Edits to an antibody Fv against ribosome-binding factor A

Target (residues cited without a prefix): MENQSTRQLKVGRELQRDLAEILRSRGMAAFGGAMITVSEVRVSADLSVAKVYVSIFPSEKQQAVMEQLKEENKRLRGELGRMVAKQLRIVPELDFYLDTTLDYAEHIEELLKK

Starting Fv (heavy chain H: and light chain L:, each numbered sequentially): VH: QVQLVQSGAEVKKPGSSVKVSCKASGGTFGFNRLSWVRQAPGQGLEWMGWINTNNGLTNYAQKFQGRVIITADESSNTAYMELNSLKSEDTAVYYCAKIEIEPDPNGNLIPVRTLEIWGQGTMVTVSS VL: DIVLTQTPLSLPVSLGDQASISCRSSQSLLNSNGNTLLHWYLQKPGQSPKLLIYKVSNRASGVPDRFSGSGSGTDFTLKISRVEAEDLGVYFCSQFTKSPKFTFGAGTKLELK

Predicted complex (target, then binder):
Amino acid sequence: MENQSTRQLKVGRELQRDLAEILRSRGMAAFGGAMITVSEVRVSADLSVAKVYVSIFPSEKQQAVMEQLKEENKRLRGELGRMVAKQLRIVPELDFYLDTTLDYAEHIEELLKK
Amino acid sequence: QVQLVQSGAEVKKPGSSVKVSCKASGGTFGFNRLSWVRQAPGQGLEWMGWINTNNGLTNYAQKFQGRVIITADESSNTAYMELNSLKSEDTAVYYCAKIEIEPDPNGNLIPVRTLEIWGQGTMVTVSS
Amino acid sequence: DIVLTQTPLSLPVSLGDQASISCRSSQSLLNSNGNTLLHWYLQKPGQSPKLLIYKVSNRASGVPDRFSGSGSGTDFTLKISRVEAEDLGVYFCSQFTKSPKFTFGAGTKLELK
Repeated sequence: MENQSTRQLKVGRELQRDLAEILRSRGMAAFGGAMITVSEVRVSADLSVAKVYVSIFPSEKQQAVMEQLKEENKRLRGELGRMVAKQLRIVPELDFYLDTTLDYAEHIEELLKK
Repeated sequence: QVQLVQSGAEVKKPGSSVKVSCKASGGTFGFNRLSWVRQAPGQGLEWMGWINTNNGLTNYAQKFQGRVIITADESSNTAYMELNSLKSEDTAVYYCAKIEIEPDPNGNLIPVRTLEIWGQGTMVTVSS
Repeated sequence: DIVLTQTPLSLPVSLGDQASISCRSSQSLLNSNGNTLLHWYLQKPGQSPKLLIYKVSNRASGVPDRFSGSGSGTDFTLKISRVEAEDLGVYFCSQFTKSPKFTFGAGTKLELK
């Protein structure tokens, strides 16, 4: 478990919200009907790199969405930069990773039962 | 190391609600998956649910679905568990605990699903 | 739901004895990626549970090497090679291997004869 400073945690939470909004604004159709949730963003100590953890549903679409996020990385970073230009001196580089914890699967099962 | 400090003991009447707080503090700031577990006097441990404190998503045990609300306030590093429509069988010590998560070799998060860091517990007594 | 059955429920010992506690699962806890998320906790009177062993056999930080865990599939064991006074309390196994639910064993009270 990595220790993070107060600054890293605050920036990570802001980037989580910003990236969630960027991905939400594109809609599910942009990702082949997949639902994407930004579960956490961990920034490096110098704030130059952001590890972006995403949950993707359904699971068979995970690989395709991850590849698309990697291909669109530069464009997504550009959009993020415009949102955070006044708060951050350097817009972090984005590295996307899967989050396979229980959070997302449990939530989706509840929605499908209704 | 992160510490979890819970609100004080409460005495409640049947039919009422309780809201227990769990504040994270220490050298590592924040917690990203927080679980609530209860223990009735002389009994075992019972998982209630968990929350991703970064995005607010929750997972509840079926037994508590519809009665429990778990929330987090990221600005204060505090999570809350509210249990509604209290009954005498809800008399228990309520714990918050941090769920441990680690990356796999590719950097993806997989759950270890241990509860390593626990709050001190909050006794809730439900009696008329 | 996965049920964890601990035996014995009470284990009277003398200090220096070896102690062995069983946890049996109603289903295999081996997941598709090879992990088994079976853990052991010790709860002393008036205290929160403390993690002892995670993923069957890994000792948590600060846990003495007299504690060991073993097992696979549905059968798991916690052993204490030489019981000390600080080891007394209630031991719980837990499983978090399969969605959606976390479950705990009922506990084993390690107590002096």

All structures and binding outcomes here were predicted from computed models of the interface, not measured.

1. The first mutant carried H:p.Asn108Ile in CDR-H3, where the asparagine had packed against target strand residue Leu98 and hydrogen-bonded to its backbone. Compared with the starting design, the initial reference, it was expected to reduce affinity sharply. No reliable pose emerged. Isoleucine has no polar side-chain atoms, so losing that hydrogen bond was a plausible cause.

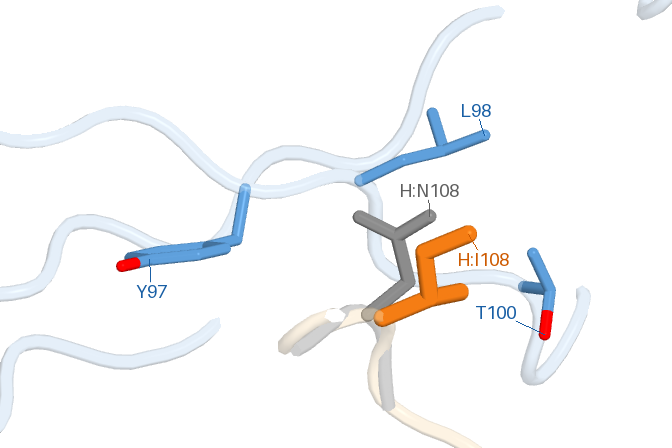
H:p.Asn108Ile near Tyr97, Leu98 and Thr100, with the old side chain gray, the new one orange and target residues blue. Only one of the repeated predictions is pictured each time, with dashes for its possible hydrogen bonds; the text follows the consensus of the predictions, so the two can differ.

2. H:p.Ile110Arg replaced a CDR-H3 residue that only grazed Thr100. Affinity was expected to stay about the same. The arginine brushed Thr100 and Thr101, while the pose shifted and H:Leu57 left His107. This side chain was probably too peripheral for its charge to matter much.

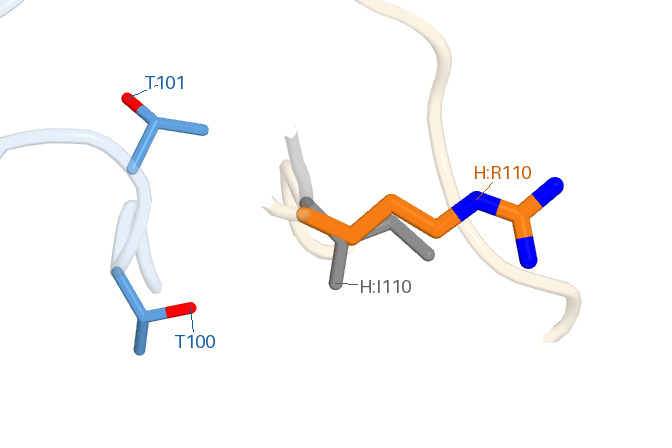
H:p.Ile110Arg beside Thr100 and Thr101.

3. Two CDR-H3 edits came together, H:p.Lys98Arg and H:p.Leu109Met. The lysine had scarcely reached Met1, whereas the leucine packed on Tyr53 and Asp99 and hydrogen-bonded through its backbone to Leu98 and Thr100. The pair was expected to reduce affinity. H:Met109 kept all those contacts, H:Arg98 packed on Met1, H:Phe31 gained Arg13, and H:Trp50 moved from Leu102 to Asp103. Flexible methionine may have fitted less snugly, but neither edit was isolated.

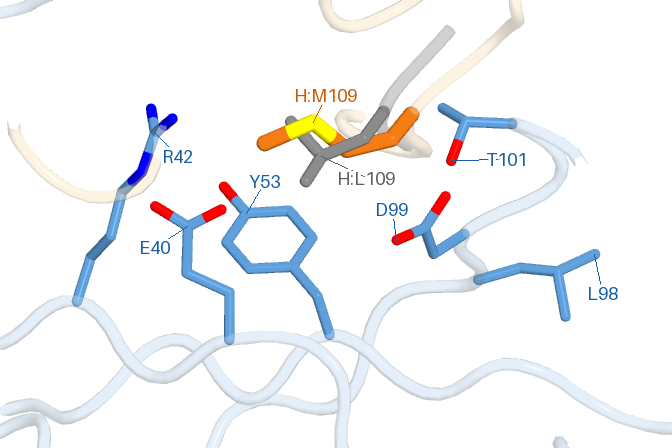
H:p.Leu109Met among Glu40, Arg42, Tyr53, Leu98, Asp99 and Thr101.

4. H:p.Leu109Glu changed the same leucine, alongside L:p.Ser99Gly at a CDR-L3 serine in light contact with Leu102 and Glu106. This mutant was expected to reduce affinity greatly, and it could not be placed with confidence. A carboxylate next to Asp99 would probably be repelled, although the flexibility of glycine may also have contributed.

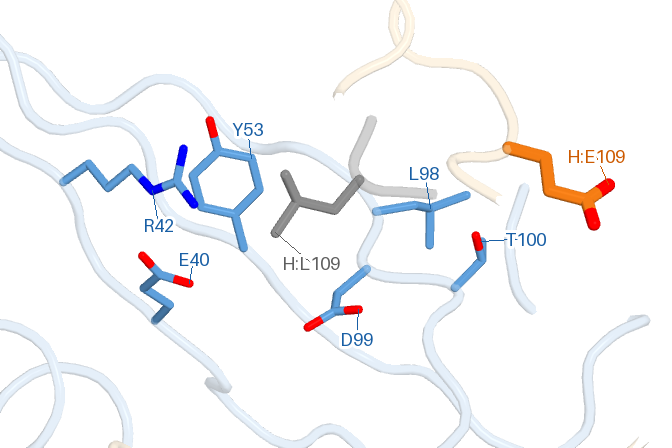
H:p.Leu109Glu, superposed on the reference pose, near Glu40, Arg42, Tyr53, Leu98, Asp99 and Thr100.

5. Next, H:p.Leu109Lys put a positive charge in place of the leucine on Tyr53 and Asp99, while H:p.Thr28Ser trimmed a CDR-H1 residue that skimmed Gln4. A large reduction in affinity was expected, again with no dependable pose. Neither charge at H:109 had been accommodated, suggesting a need for nonpolar packing, though both mutants carried a second edit.

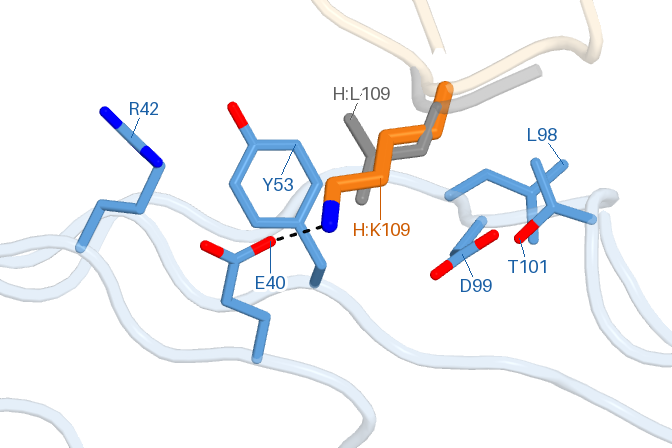
H:p.Leu109Lys among Glu40, Arg42, Tyr53, Leu98, Asp99 and Thr101.

6. H:p.Phe29Tyr added a hydroxyl to a CDR-H1 ring that rested on helix residue Thr6. Expected affinity hardly moved, and the edit was not kept. The tyrosine packed on Glu2, Asn3, Gln4 and Leu9 and made a backbone hydrogen bond with Gln4. Extra contacts with a possibly mobile N-terminus apparently counted for little.

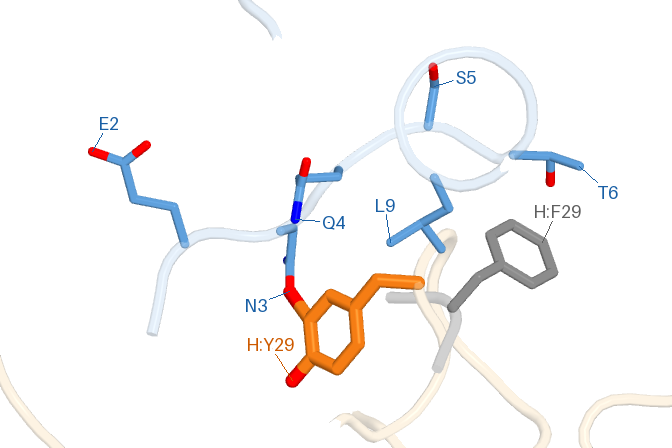
H:p.Phe29Tyr with Glu2, Asn3, Gln4, Ser5, Thr6 and Leu9.

7. In CDR-H2, H:p.Asn55Val replaced an asparagine lying loosely against Gln16, Thr37, Val38 and Ser39. The edit was expected to enhance affinity, and this mutant became the reference. Valine packed on Ser39, and new hydrogen bonds joined H:Asn54 to Gln16 and H:Arg113 to the Thr101 backbone. H:Trp50 left Leu102, and H:Asn52 lost its bond to Ser39. A compact nonpolar group probably sat better on this strand than an amide with no firm partner.

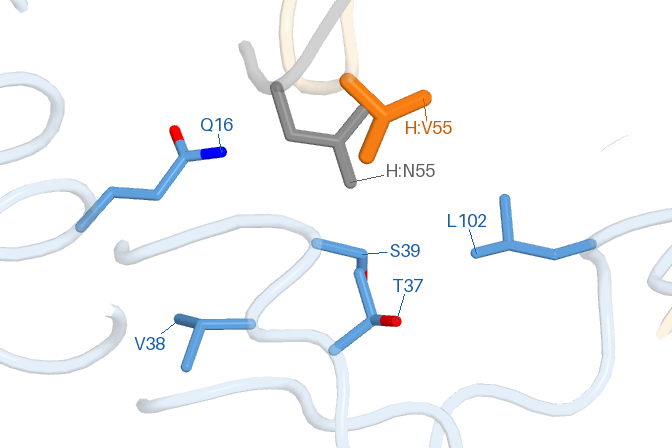
H:p.Asn55Val near Gln16, Thr37, Val38, Ser39 and Leu102.

8. H:p.Val55Phe enlarged the new valine on Ser39, together with H:p.Ile117Val at a CDR-H3 position with no lasting target contact. The combination was expected to reduce affinity. Phenylalanine spread over Thr37, Ser39, Ser55 and Leu102, while H:Asn54 packed on Ser39 and H:Pro111 on Thr101. The added contacts did not explain the loss. The ring may have been too bulky, or H:Val117, still away from the target, may have supported its loop less well.

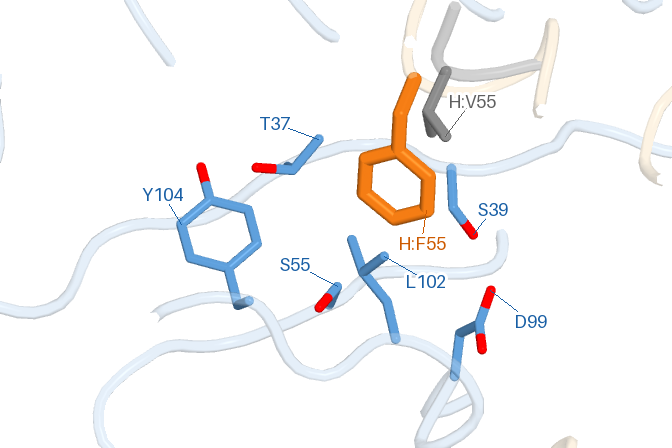
H:p.Val55Phe with Thr37, Ser39, Ser55, Asp99, Leu102 and Tyr104.

9. H:p.Asn108Phe replaced the asparagine bonded to the Leu98 backbone, and H:p.Ile117His altered the noncontacting isoleucine. Here affinity was expected to fall steeply. The ring merely brushed Tyr97 and the histidine made no steady contact, although H:Arg33, H:Thr58 and H:Ile101 gained hydrogen bonds to Thr101, His107 and Arg42, respectively. As with the first mutant, losing the hold on Leu98 seemed the likeliest cause.

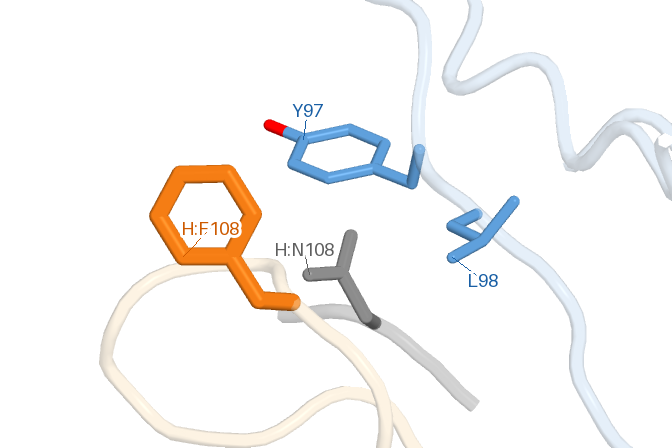
H:p.Asn108Phe beside Tyr97 and Leu98.

10. L:p.Pro100Arg changed a CDR-L3 proline that made only glancing contact with Asp103 and Glu106 in the reference. No appreciable change in affinity was expected. Arginine packed against both acids and formed salt bridges with them. The cost of desolvating the charges and immobilizing a long side chain may have cancelled the benefit.

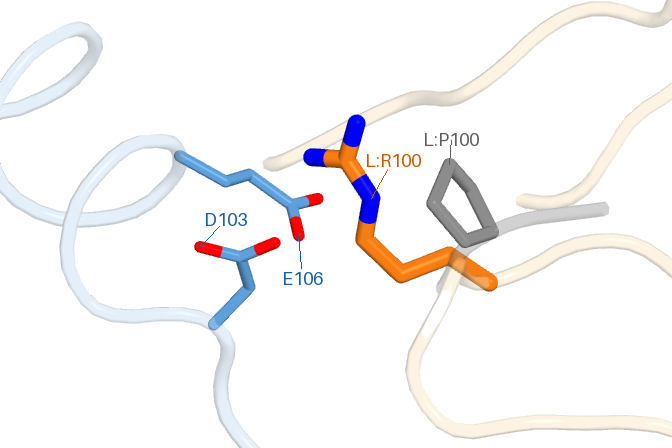
L:p.Pro100Arg facing Asp103 and Glu106.

11. H:p.Leu57Asn substituted a polar residue of similar size for the CDR-H2 leucine on helix residue His107. This single edit was expected to reduce affinity substantially. Asparagine still packed on His107, but H:Asn54 lost its bond to Gln16. New contacts from H:Val55 to Thr37, and from H:Arg33 and H:Pro111 to Thr101, did not compensate. The helix face probably needed a hydrophobic partner.

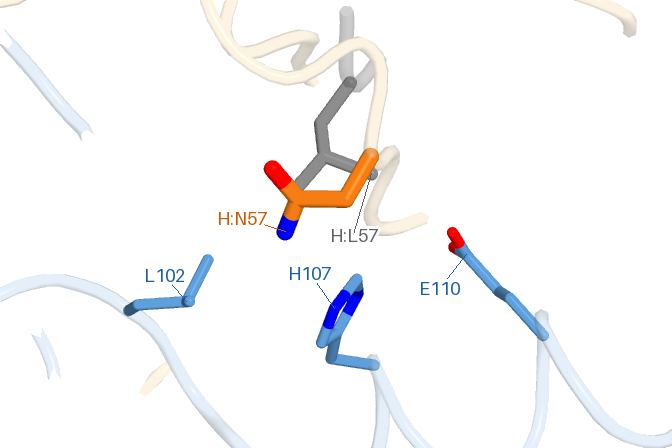
H:p.Leu57Asn near Leu102, His107 and Glu110.

12. H:p.Phe29Tyr returned, now with H:p.Arg113Phe in CDR-H3. In the reference, H:Phe29 packed on Met1 and H:Arg113 hydrogen-bonded to the Thr101 backbone. Enhanced affinity was expected, and both edits passed into the new reference. H:Phe113 packed on Thr101, H:Tyr29 only grazed Met1, Asn3 and Leu9, and framework residue H:Glu74 lost a salt bridge to Arg13. The tyrosine's earlier neutrality pointed toward nonpolar packing on Thr101 as the cause, but that test had used a different background, and H:Phe113 was never introduced alone.

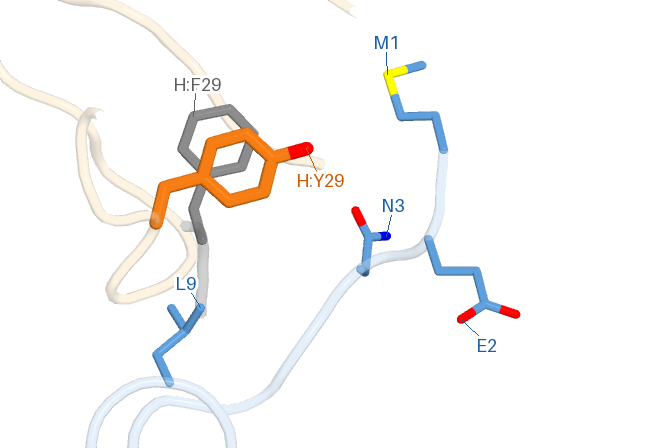
H:p.Phe29Tyr, with the old binder superposed on the new pose, near Met1, Glu2, Asn3 and Leu9.

13. H:p.Pro111Tyr and L:p.Ser99Asn altered two lightly engaged residues, the CDR-H3 proline by Thr100 and Thr101 and the serine by Asp103 and Glu106. Together they were expected to reduce affinity markedly. L:Asn99 remained marginal, and H:Tyr111 packed on Thr101 while H:Phe113 lost that contact. H:Asn59 also lost its bond to Glu106, though H:Glu74 gained salt bridges to Arg13 and Arg17. Tyrosine may have crowded out the phenylalanine or removed rigidity that proline had given the loop.

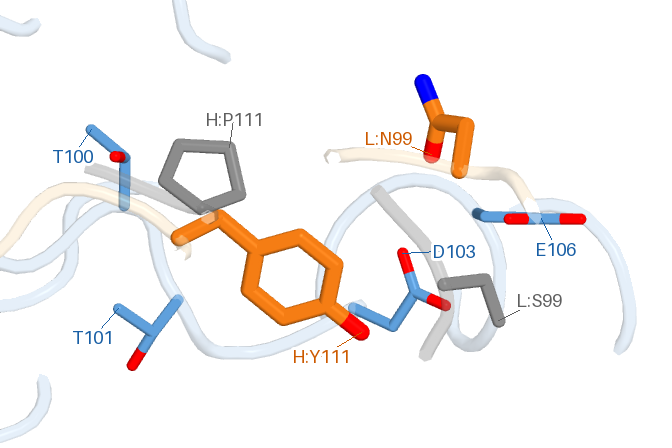
H:p.Pro111Tyr and L:p.Ser99Asn with Thr100, Thr101, Asp103 and Glu106.

14. L:p.Phe96Ile changed a CDR-L3 residue with no persistent target contact. It was expected to leave affinity essentially unchanged. Isoleucine stayed clear of the target too, and presumably served well enough as a hydrophobic replacement within the Fv.

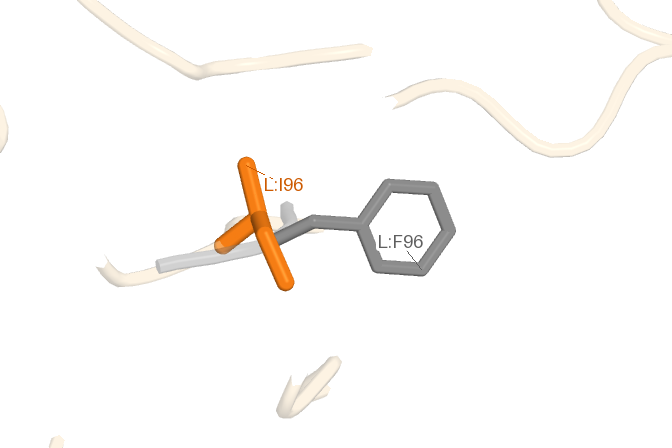
L:p.Phe96Ile, with no target residue close enough to be drawn.

15. H:p.Arg33Tyr replaced the CDR-H1 arginine that formed a salt bridge with Glu40, and H:p.Phe113Leu replaced the ring on Thr101. The expected result was a major reduction in affinity. H:Tyr33 hydrogen-bonded to Thr101 and packed on it and Leu102, while H:Leu113 made no stable contact. The pose shifted, bringing H:Pro111 onto Tyr104 but separating H:Leu57 from Glu110, H:Asn59 from Glu106 and H:Glu100 from Met1. Losing either the charge pair or the aromatic packing could have been responsible.

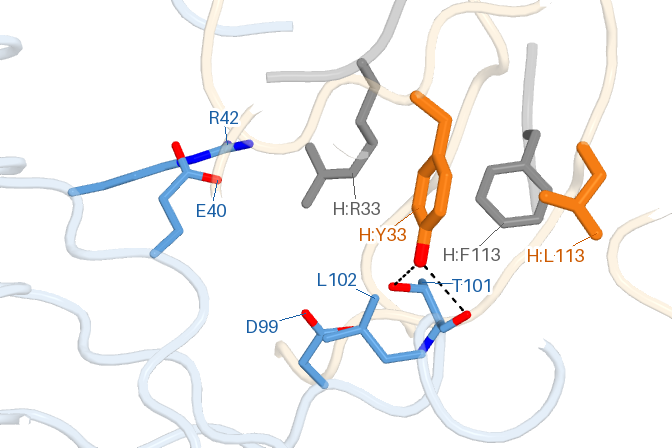
H:p.Arg33Tyr and H:p.Phe113Leu with Glu40, Arg42, Asp99, Thr101 and Leu102.

16. H:p.Leu109Thr, on its own, shortened the leucine packed on Tyr53 and Asp99. It was expected to reduce affinity by a wide margin. Threonine retained Tyr53 and the backbone hydrogen bonds but no longer packed on Asp99. Elsewhere, H:Leu57 gained Leu111 and H:Glu74 bridged to Arg13. Backbone pairing was apparently not enough, and the site seemed to need the nonpolar bulk and shape of leucine.

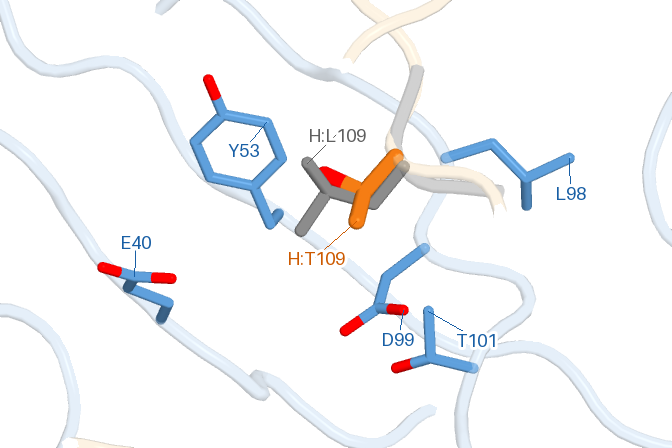
H:p.Leu109Thr among Glu40, Tyr53, Leu98, Asp99 and Thr101.

17. H:p.Thr28Phe enlarged a threonine at the fringe of Gln4, Thr6 and Leu9. Affinity was expected to match that of the reference closely. The ring found no steady partner, and the pose shifted. H:Tyr29 reached Lys10, and H:Asn54 and H:Glu74 engaged Arg13, while H:Asn54 lost Gln16 and H:Val55 lost Leu102. These gains and losses may have balanced out.

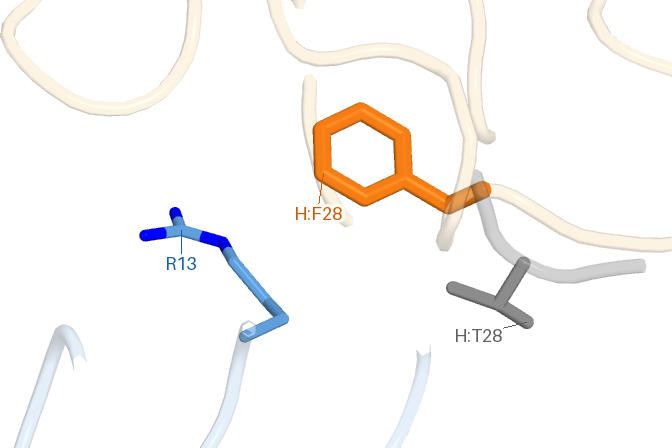
H:p.Thr28Phe, with the old binder superposed on the new pose, near Arg13.

The best design was mutant 12, carrying H:p.Phe29Tyr, H:p.Asn55Val and H:p.Arg113Phe. Its interface was modelled with confidence, and together its edits were expected to enhance affinity greatly over the starting Fv.

Final sequence: VH: QVQLVQSGAEVKKPGSSVKVSCKASGGTYGFNRLSWVRQAPGQGLEWMGWINTNVGLTNYAQKFQGRVIITADESSNTAYMELNSLKSEDTAVYYCAKIEIEPDPNGNLIPVFTLEIWGQGTMVTVSS VL: DIVLTQTPLSLPVSLGDQASISCRSSQSLLNSNGNTLLHWYLQKPGQSPKLLIYKVSNRASGVPDRFSGSGSGTDFTLKISRVEAEDLGVYFCSQFTKSPKFTFGAGTKLELK

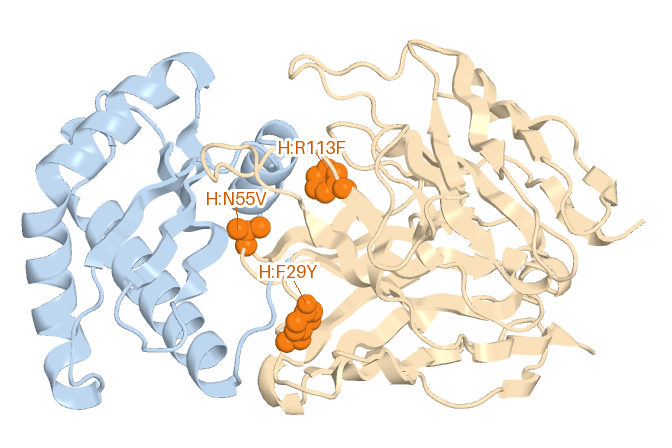
The final complex, with the target pale blue, the binder pale orange and side chains that differ from the start as orange spheres.

Overall, the predictions favored a heavy-chain grip on target residues Leu98 to Thr101. This called for a small amide at H:108 to bond to the Leu98 backbone, and leucine at H:109 to pack on Tyr53 and Asp99 while its backbone paired with Leu98 and Thr100. Thr101 was covered by H:Ile101 and H:Phe113, with an aromatic ring tentatively preferred at the latter position. In CDR-H2, the models favored compact valine at H:55 on Ser39 and Leu102, and hydrophobic leucine at H:57 on His107 and Glu110. Polar support came from H:Asn32 and H:Arg33 at Glu40, H:Asn54 at Gln16 and Ser39, and H:Asn59 at Glu106.

The predictions argued against nonpolar replacements at H:108, charged or short polar residues at H:109, and an amide at H:57. Less certainly, because the edits were paired, they disfavored aromatic rings at H:33, H:55 and H:111. Extra contacts at the target's N-terminus and new salt bridges from CDR-L3 brought no expected gain by themselves, so the predictions favored well-fitted side chains at the core over additional contacts at the rim.